Student: The target is a DUF4376 domain-containing protein from Phenylobacterium deserti, possibly just one domain of it.

Target sequence: MPQPFEAFRRRKLAEVNAAYAEYLAKGFPTAPFEGEPEPETLQCRHDTDRTNWISLQIACFATRDAGLEGELIPAPGIRCTSNRMYRITYGDALARLWVLFDQANAAQANFWRLKDAVRDCPTRQALNDIDLSEGWP

Starting minibinder: DFDLSSIDFSSMDDRERRRYVKAAKRLLEKDPDEFYEQVKKAKRSGPHRRDLLKFLADMMYVFVFDDDFSNFNLRFFLVLKRLLRLLA

A model of the two together, with the target as the first chain:
């Protein structure tokens, strides 16, 4: 027979997964681009998005090592969640990627923290007390 | 046929550069050993090392972020990563 408490725990874990997915769906803020006063967001929803950003980071490091960080990335540039695209230098892209990864890593750490908290709860009351809105960057 | 060592980067505009990057991607997909040998040849007797490195970095960007190249392949990423390290 399924345990009522374990069914409740499984529901809470699903809520943690949904909170994480909802947070990621918003995209990650990046500083406004030159000549554009409004901030943009970068999409990093899953491992594929992250791998794509890592690929750009590697190109950015290679250009920096060769003194080429002032060169522009190819047209049309970086696409933001707004679908606006910005042709920036490899150096500017690298700076933005450091901020993006710091934020994405912090979100993932909070996700694991919440999952561990749910898995470790001894009672239904303790599960109900977990605040799924807390800890996101 | 595509010949990396014969490209004149000094006269190239962005549209022409993008065209060469796309041609290089096609060669890399079709015959990666030939592409690698072309990079080695170009390093010895062709364009300036800075121009080659920028071109390979641009290939990495185009492979990942260009809508026309939606089928990124991890194997080709690793080849480009090694080539960027070779020229750095």
């Amino acid at each position: 027979m399924p345990q009522p408490f374990e069914a409740f725990r499984r529901r809470k874990l699903a809520e943690v997964n949904a909170a994480y997915a909802e947070y990621l769906a918003k995209g990650f803020p990046t500083a406004p681009f030159e000549g554009e006063p409004e901030p943009e967001t970068l999409q990093c929803r899953h491992d594929t998005d992250r791998t794509n950003w890592i690929s750009l980071q590697i190109a950015c490091f290679a250009t920096r090592d060769a003194g080429l960080e002032g060169e522009l990335i190819p047209a049309p540039g970086i696409r933001c969640t707004s679908n606006r695209m910005y042709r920036i230098t490899y150096g500017d892209a690298l700076a933005r990627l450091w901020v993006l990864f710091d934020q994405a890593n912090a979100a993932q750490a909070n996700f694991w923290r919440l999952k561990d908290a749910v898995r470790d709860c001894p009672t239904r009351q303790a599960l109900n007390d977990i605040d799924l809105s807390e800890g996101w960057p | 046929d595509f010949d990396l060592s014969s490209i004149d980067f000094s006269s190239m505009d962005d549209r022409e550069r993008r065209r060469y990057v796309k041609a290089a991607k096609r060669l890399l997909e079709k015959d990666p050993d030939e592409f690698y040998e072309q990079v080695k040849k170009a390093k010895r007797s062709g364009p300036h090392r800075r121009d080659l490195l920028k071109f390979l970095a641009d290939m990495m960007y185009v492979f990942v972020f260009d809508d026309d190249f939606s089928n990124f392949n991890l194997r080709f990423f690793l080849v480009l990563k090694r080539l960027l390290r070779l020229l750095a």

Where is the site?

Tutor: It covers the target's helical stretch from N52 to A66, the loop from G67 to G77, and R79, R87 and Y90. The binder meets it mainly with helix 3, flanked by helices 1 and 4. Every structure and binding effect here is predicted by computation, with nothing measured. Each mutant is compared with the parent sequence, the best design so far.

Student: The first mutant combines A57→L, D58→F and L84→Q. Binder A57 and D58 both hydrogen-bond to target Y90, D58 also touches P74, and L84 rests on target A62.

Tutor: Predicted affinity falls, and the binder has no reliable placement. Crowding near Y90 or losing the aspartate's side-chain hydrogen bond could be responsible, but the three replacements cannot be separated here.

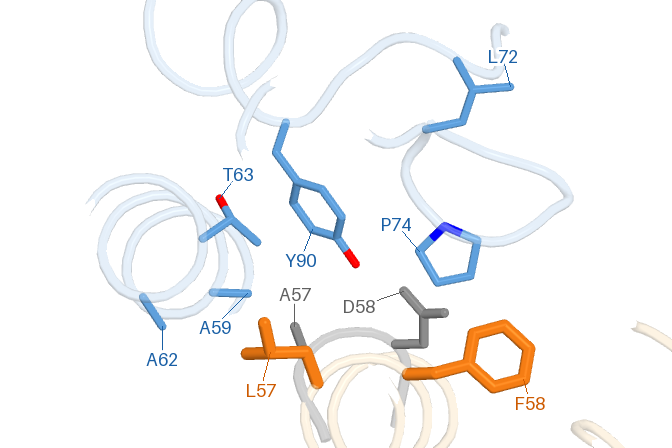
A57→L and D58→F near target P74 and Y90, with old side chains gray, new ones orange and target residues blue. The close-ups each come from a single predicted structure, whose polar contacts are dashed; the text counts only contacts that most of the models share.

Student: What about V64→S? The valine lies against target N52.

Tutor: Predicted affinity is essentially unchanged, so the parent sequence stays. The serine only grazes target N52, S55 and L56. Binder Y61 gains contact with L56, while A57 stops leaning on Y90. The valine's hydrophobic bulk seems dispensable.

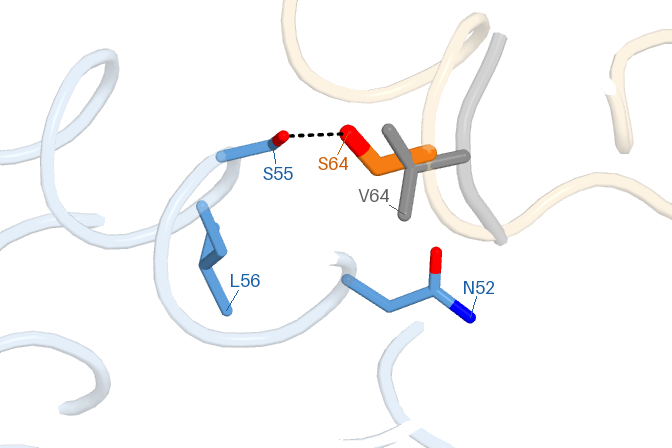
V64→S beside target N52, S55 and L56.

Student: Binder M60 sits against target S55 and A59. What does M60→Y do?

Tutor: It makes predicted affinity fall and leaves the pose uncertain. A rigid ring may fit this helix surface less easily than a flexible methionine.

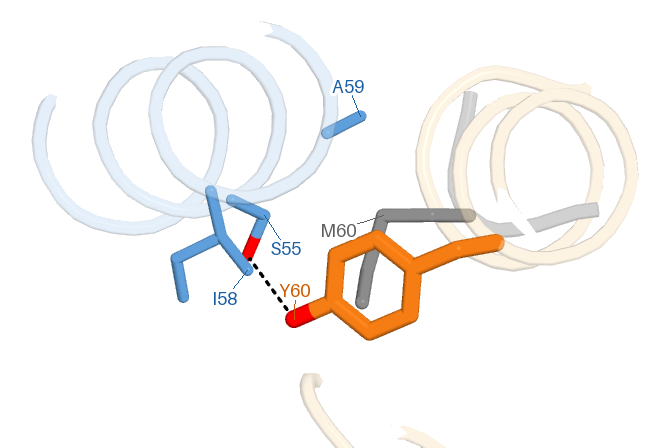
M60→Y beside target S55, I58 and A59.

Student: And A57→L alone? The alanine touches target Y90 and hydrogen-bonds to it through the backbone.

Tutor: This replacement is enough to make predicted affinity fall, with no dependable pose. Leucine keeps the same backbone groups, so the likely trouble is too little room for its side chain.

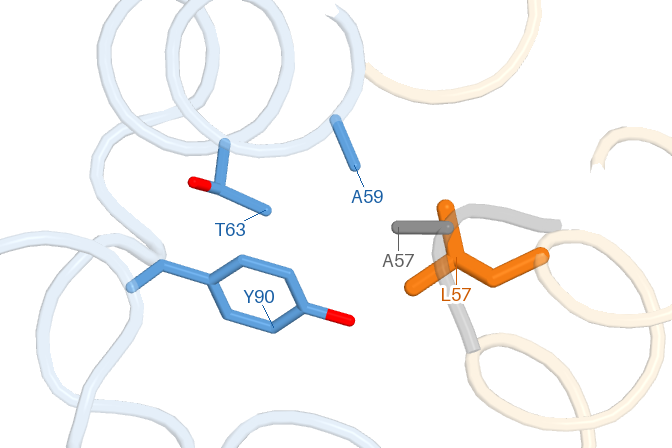
A57→L among target A59, T63 and Y90.

Student: In helix 1, D14 forms a salt bridge with target R87. How does D14→E fare?

Tutor: Predicted affinity rises, and this mutant becomes the parent sequence. Glutamate keeps the salt bridge and also lies against R87. Its extra methylene probably lets the same charge reach the arginine more comfortably.

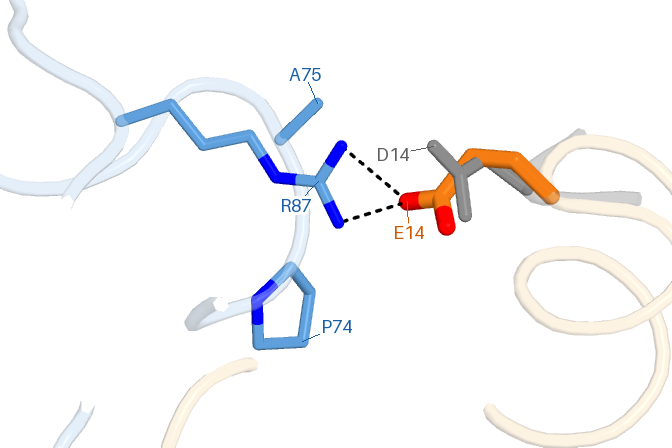
D14→E near target P74, A75 and R87.

Student: What of D67→H? This loop aspartate pairs with target R79 in the starting design, but has no stable contact in the current parent sequence.

Tutor: Here predicted affinity falls. Histidine finds no lasting partner either, so the contacts don't explain the result. Losing a negative charge near R79 is one possibility.

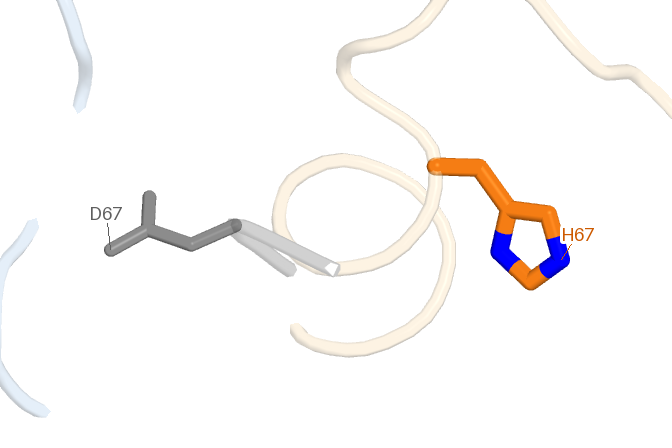
D67→H, with the old binder overlaid on the new pose and no target residue close enough to draw.

Student: Binder L53 rests on target A62 and A66. Suppose we take L53→F.

Tutor: Predicted affinity falls steeply, and no trustworthy complex emerges. Those alanines let the binder approach the target helix closely, and a phenyl ring may hold the two apart.

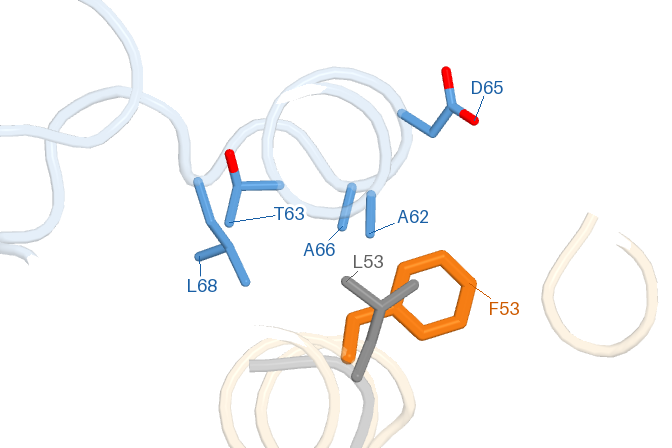
L53→F facing target A62, T63, A66 and L68.

Student: How about K54→R, A57→T and F77→Y together? K54 contacts target E71 and Y90, A57 adjoins Y90, and F77 covers target S55 and I58.

Tutor: There is a large fall in predicted affinity, with the binding mode unresolved. A branched threonine might crowd position 57, as leucine appears to, but this mutant cannot single it out.

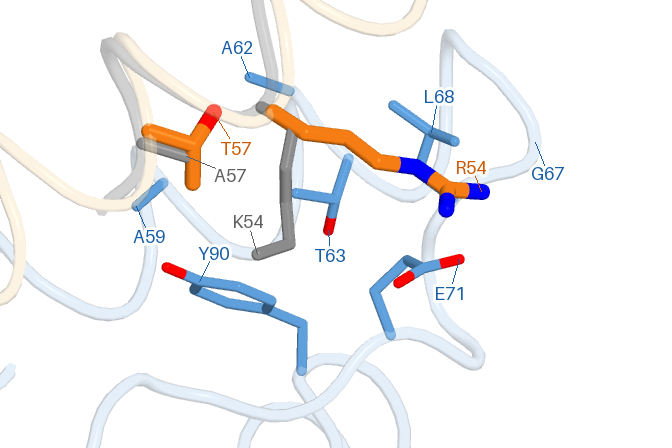
K54→R and A57→T, overlaid on the parent's pose, near target T63, E71 and Y90.

Student: Consider A57→P, D58→S and L84→V. The first two original residues hydrogen-bond to target Y90, and L84 meets target A62.

Tutor: Predicted affinity falls a long way, and the binder's position is in doubt. Proline tends to disrupt helices, while serine and valine have less reach than the residues they replace. Any of these could contribute.

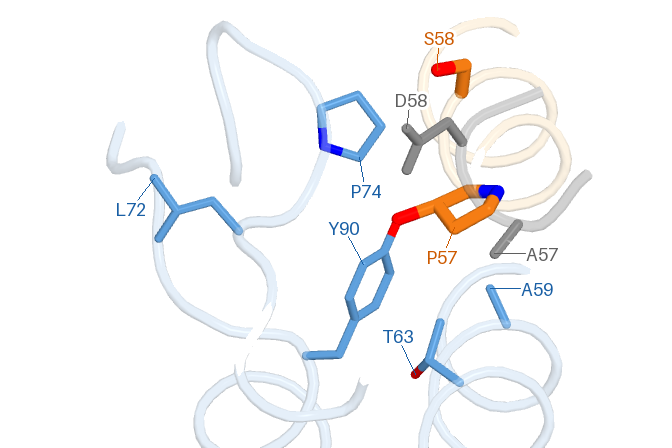
A57→P and D58→S near target A59, P74 and Y90.

Student: Binder Y61 lies along target I73, P74 and G77, and hydrogen-bonds to the G77 backbone. What happens with Y61→M?

Tutor: The fall in predicted affinity is large, and no convincing pose remains. Methionine offers neither a flat ring nor a hydroxyl, so this target loop probably needs one or both.

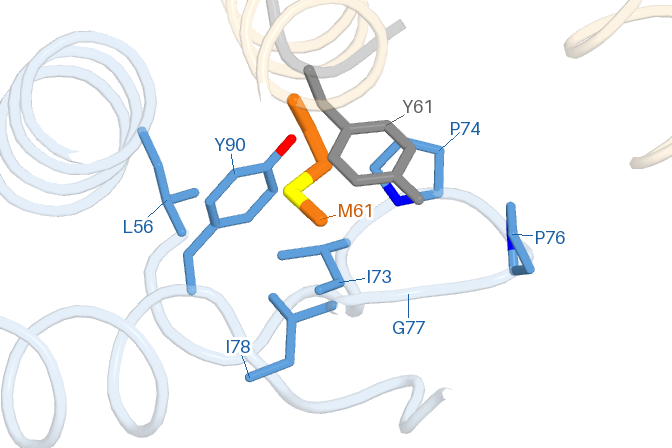
Y61→M beside target I73, P74 and G77.

Student: What does F77→Y do by itself, where the ring meets target S55 and I58?

Tutor: Predicted affinity holds about level, and the parent sequence is retained. Tyrosine touches the same residues, so its hydroxyl seems tolerated. That points toward K54→R, A57→T or both in the earlier triple mutant.

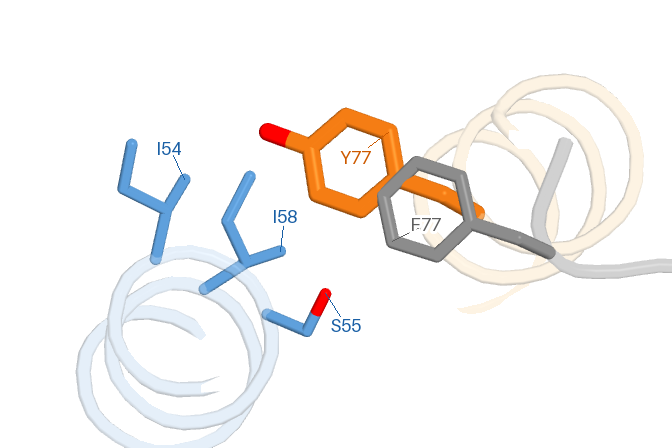
F77→Y beside target I54, S55 and I58.

Student: Now take R50→Q, F65→V and F72→L. R50 hydrogen-bonds to the target's A66 backbone and touches L68. F65 nestles against target N52, W53 and L56, while F72 just brushes target T51.

Tutor: Together they make predicted affinity fall sharply, without a credible pose. Valine would cover much less of the W53 and L56 patch, and glutamine lacks arginine's reach, though neither effect is isolated.

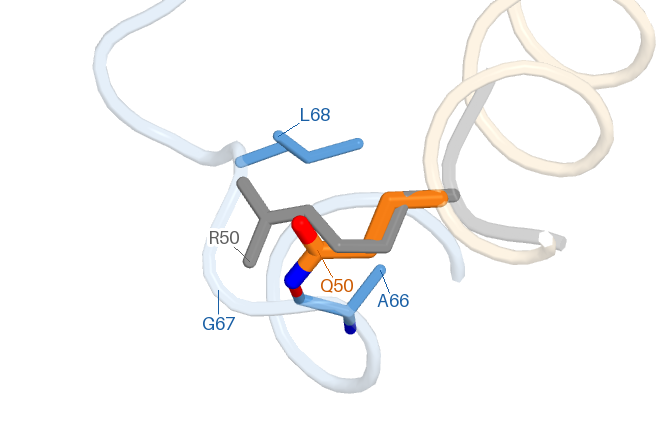
R50→Q near target A66, G67 and L68.

Student: Binder S10 is in a loop and has no persistent target contact. What about S10→L?

Tutor: Predicted affinity rises strongly, giving a new parent sequence. The leucine settles against target L68, and binder R17 gains a salt bridge with target E71. Covering an exposed hydrophobic side chain probably extends the interface, and the new charge pair may help.

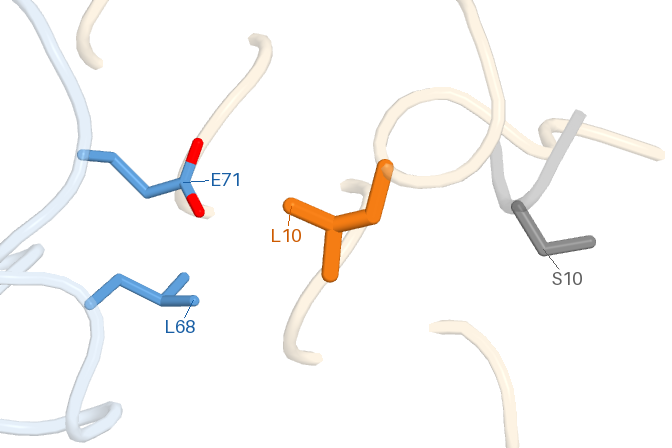
S10→L near target L68 and E71, with the old binder overlaid on the new pose.

Student: What follows from E14→Q, K54→Y and D67→E? In this parent sequence, E14 pairs with target R87 and D67 with R79. K54 touches target E71 and Y90 and hydrogen-bonds to the L72 backbone.

Tutor: Predicted affinity falls heavily, and the complex is poorly defined. Glutamine cannot form the salt bridge, and tyrosine puts a bulky ring where a slender, charged lysine fits. Each replacement's share is unknown.

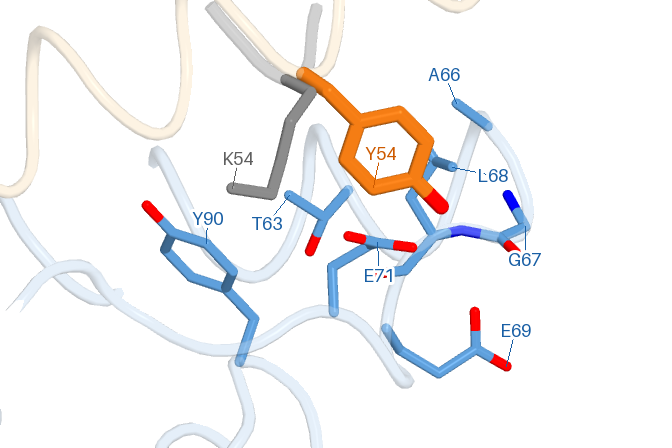
K54→Y, overlaid on the parent's pose, near target L68, E71 and Y90.

Student: And A57→F, D58→E and R85→K? A57 sits against target A59 and Y90, D58 touches P74 and hydrogen-bonds to Y90, and R85 has no regular partner on the target.

Tutor: This combination brings a steep fall in predicted affinity and no settled placement. Lengthening both side chains beside Y90 plausibly crowds it, although R85→K cannot be ruled out.

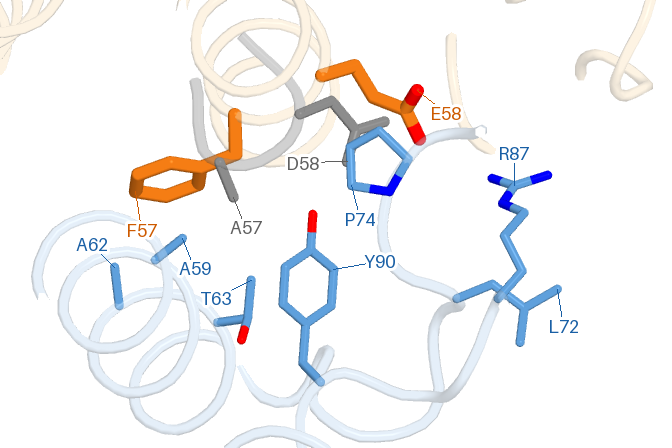
A57→F and D58→E near target A59, P74 and Y90.

Student: How do L53→V, V64→S and F72→L do? In the parent sequence, L53 touches target A66, V64 meets N52 and S55, and F72 skims N52.

Tutor: With these, predicted affinity rises, and all three enter the parent sequence. V53 contacts target A62, T63, A66 and L68, and binder R49 now reaches A66. S64 touches target N52 and hydrogen-bonds to it through the backbone, while binder L72 has no consistent contact. A smaller residue at 53 may let the helices sit closer, which fits the phenylalanine result. V64→S alone made little difference earlier, but the gain cannot be assigned to one replacement.

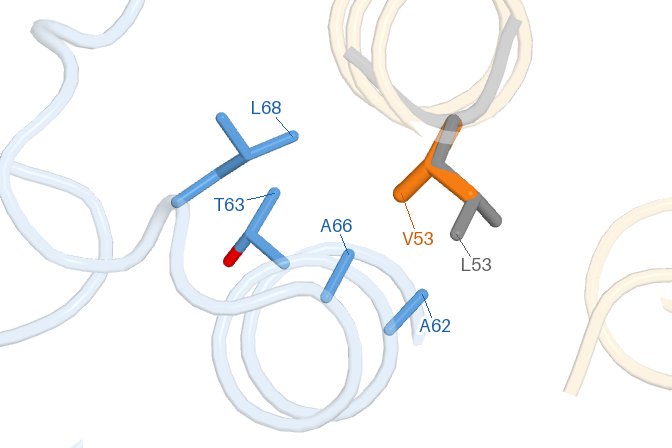
L53→V facing target A62, T63, A66 and L68.

Student: What about A57→F, D58→I and Y61→M? A57 and D58 hydrogen-bond to target Y90, and Y61 lines the loop at target I73, P74 and G77.

Tutor: Predicted affinity falls greatly, and the pose is unreliable. Y61→M already has a large cost alone. Extra bulk at 57 and losing the aspartate's hydrogen bond may add to it.

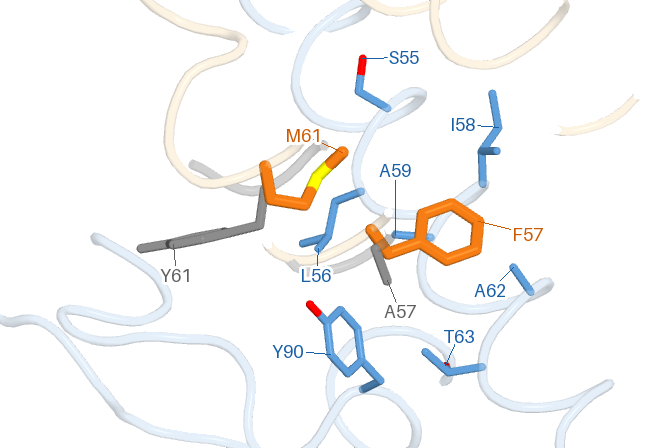
Y61→M and A57→F, overlaid on the parent's pose, near target L56, A59 and Y90.

Student: Which design is best overall?

Tutor: The one carrying S10→L, D14→E, L53→V, V64→S and F72→L. Its predicted affinity is far above that of the start, and its interface is modelled with confidence.

Final sequence: DFDLSSIDFLSMDERERRRYVKAAKRLLEKDPDEFYEQVKKAKRSGPHRRDLVKFLADMMYVFSFDDDFSNLNLRFFLVLKRLLRLLA

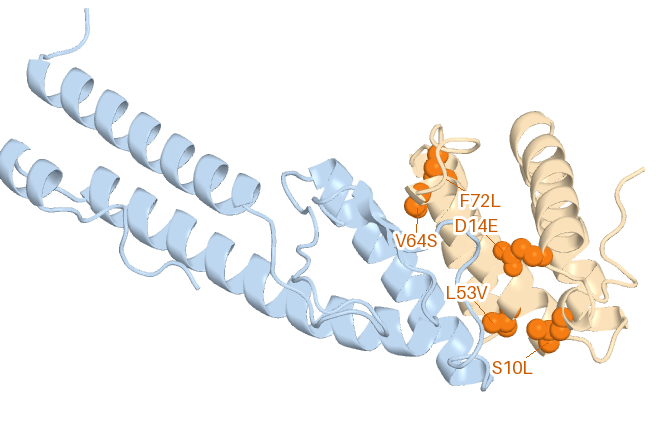
The whole final complex, with the target pale blue, the binder pale orange and side chains that differ from the start as orange spheres.

Student: So what does this target want from a binder?

Tutor: The predictions favor a close-fitting helix 3: a compact aliphatic residue at binder position 53 facing target A62 and A66, alanine at 57 beside Y90, flexible methionine at 60, and tyrosine at 61 along the I73 to G77 loop. Binder K54, D58, R50 and F65 also look worth keeping, though they change only in combinations.

Around that core, the predictions favor leucine at 10 against target L68, glutamate at 14 for R87, and aspartate over histidine at 67. Position 64 accepts valine or serine, and 77 accepts phenylalanine or tyrosine. They disfavor rings at 53 and 60, added bulk at 57, and giving up the tyrosine at 61.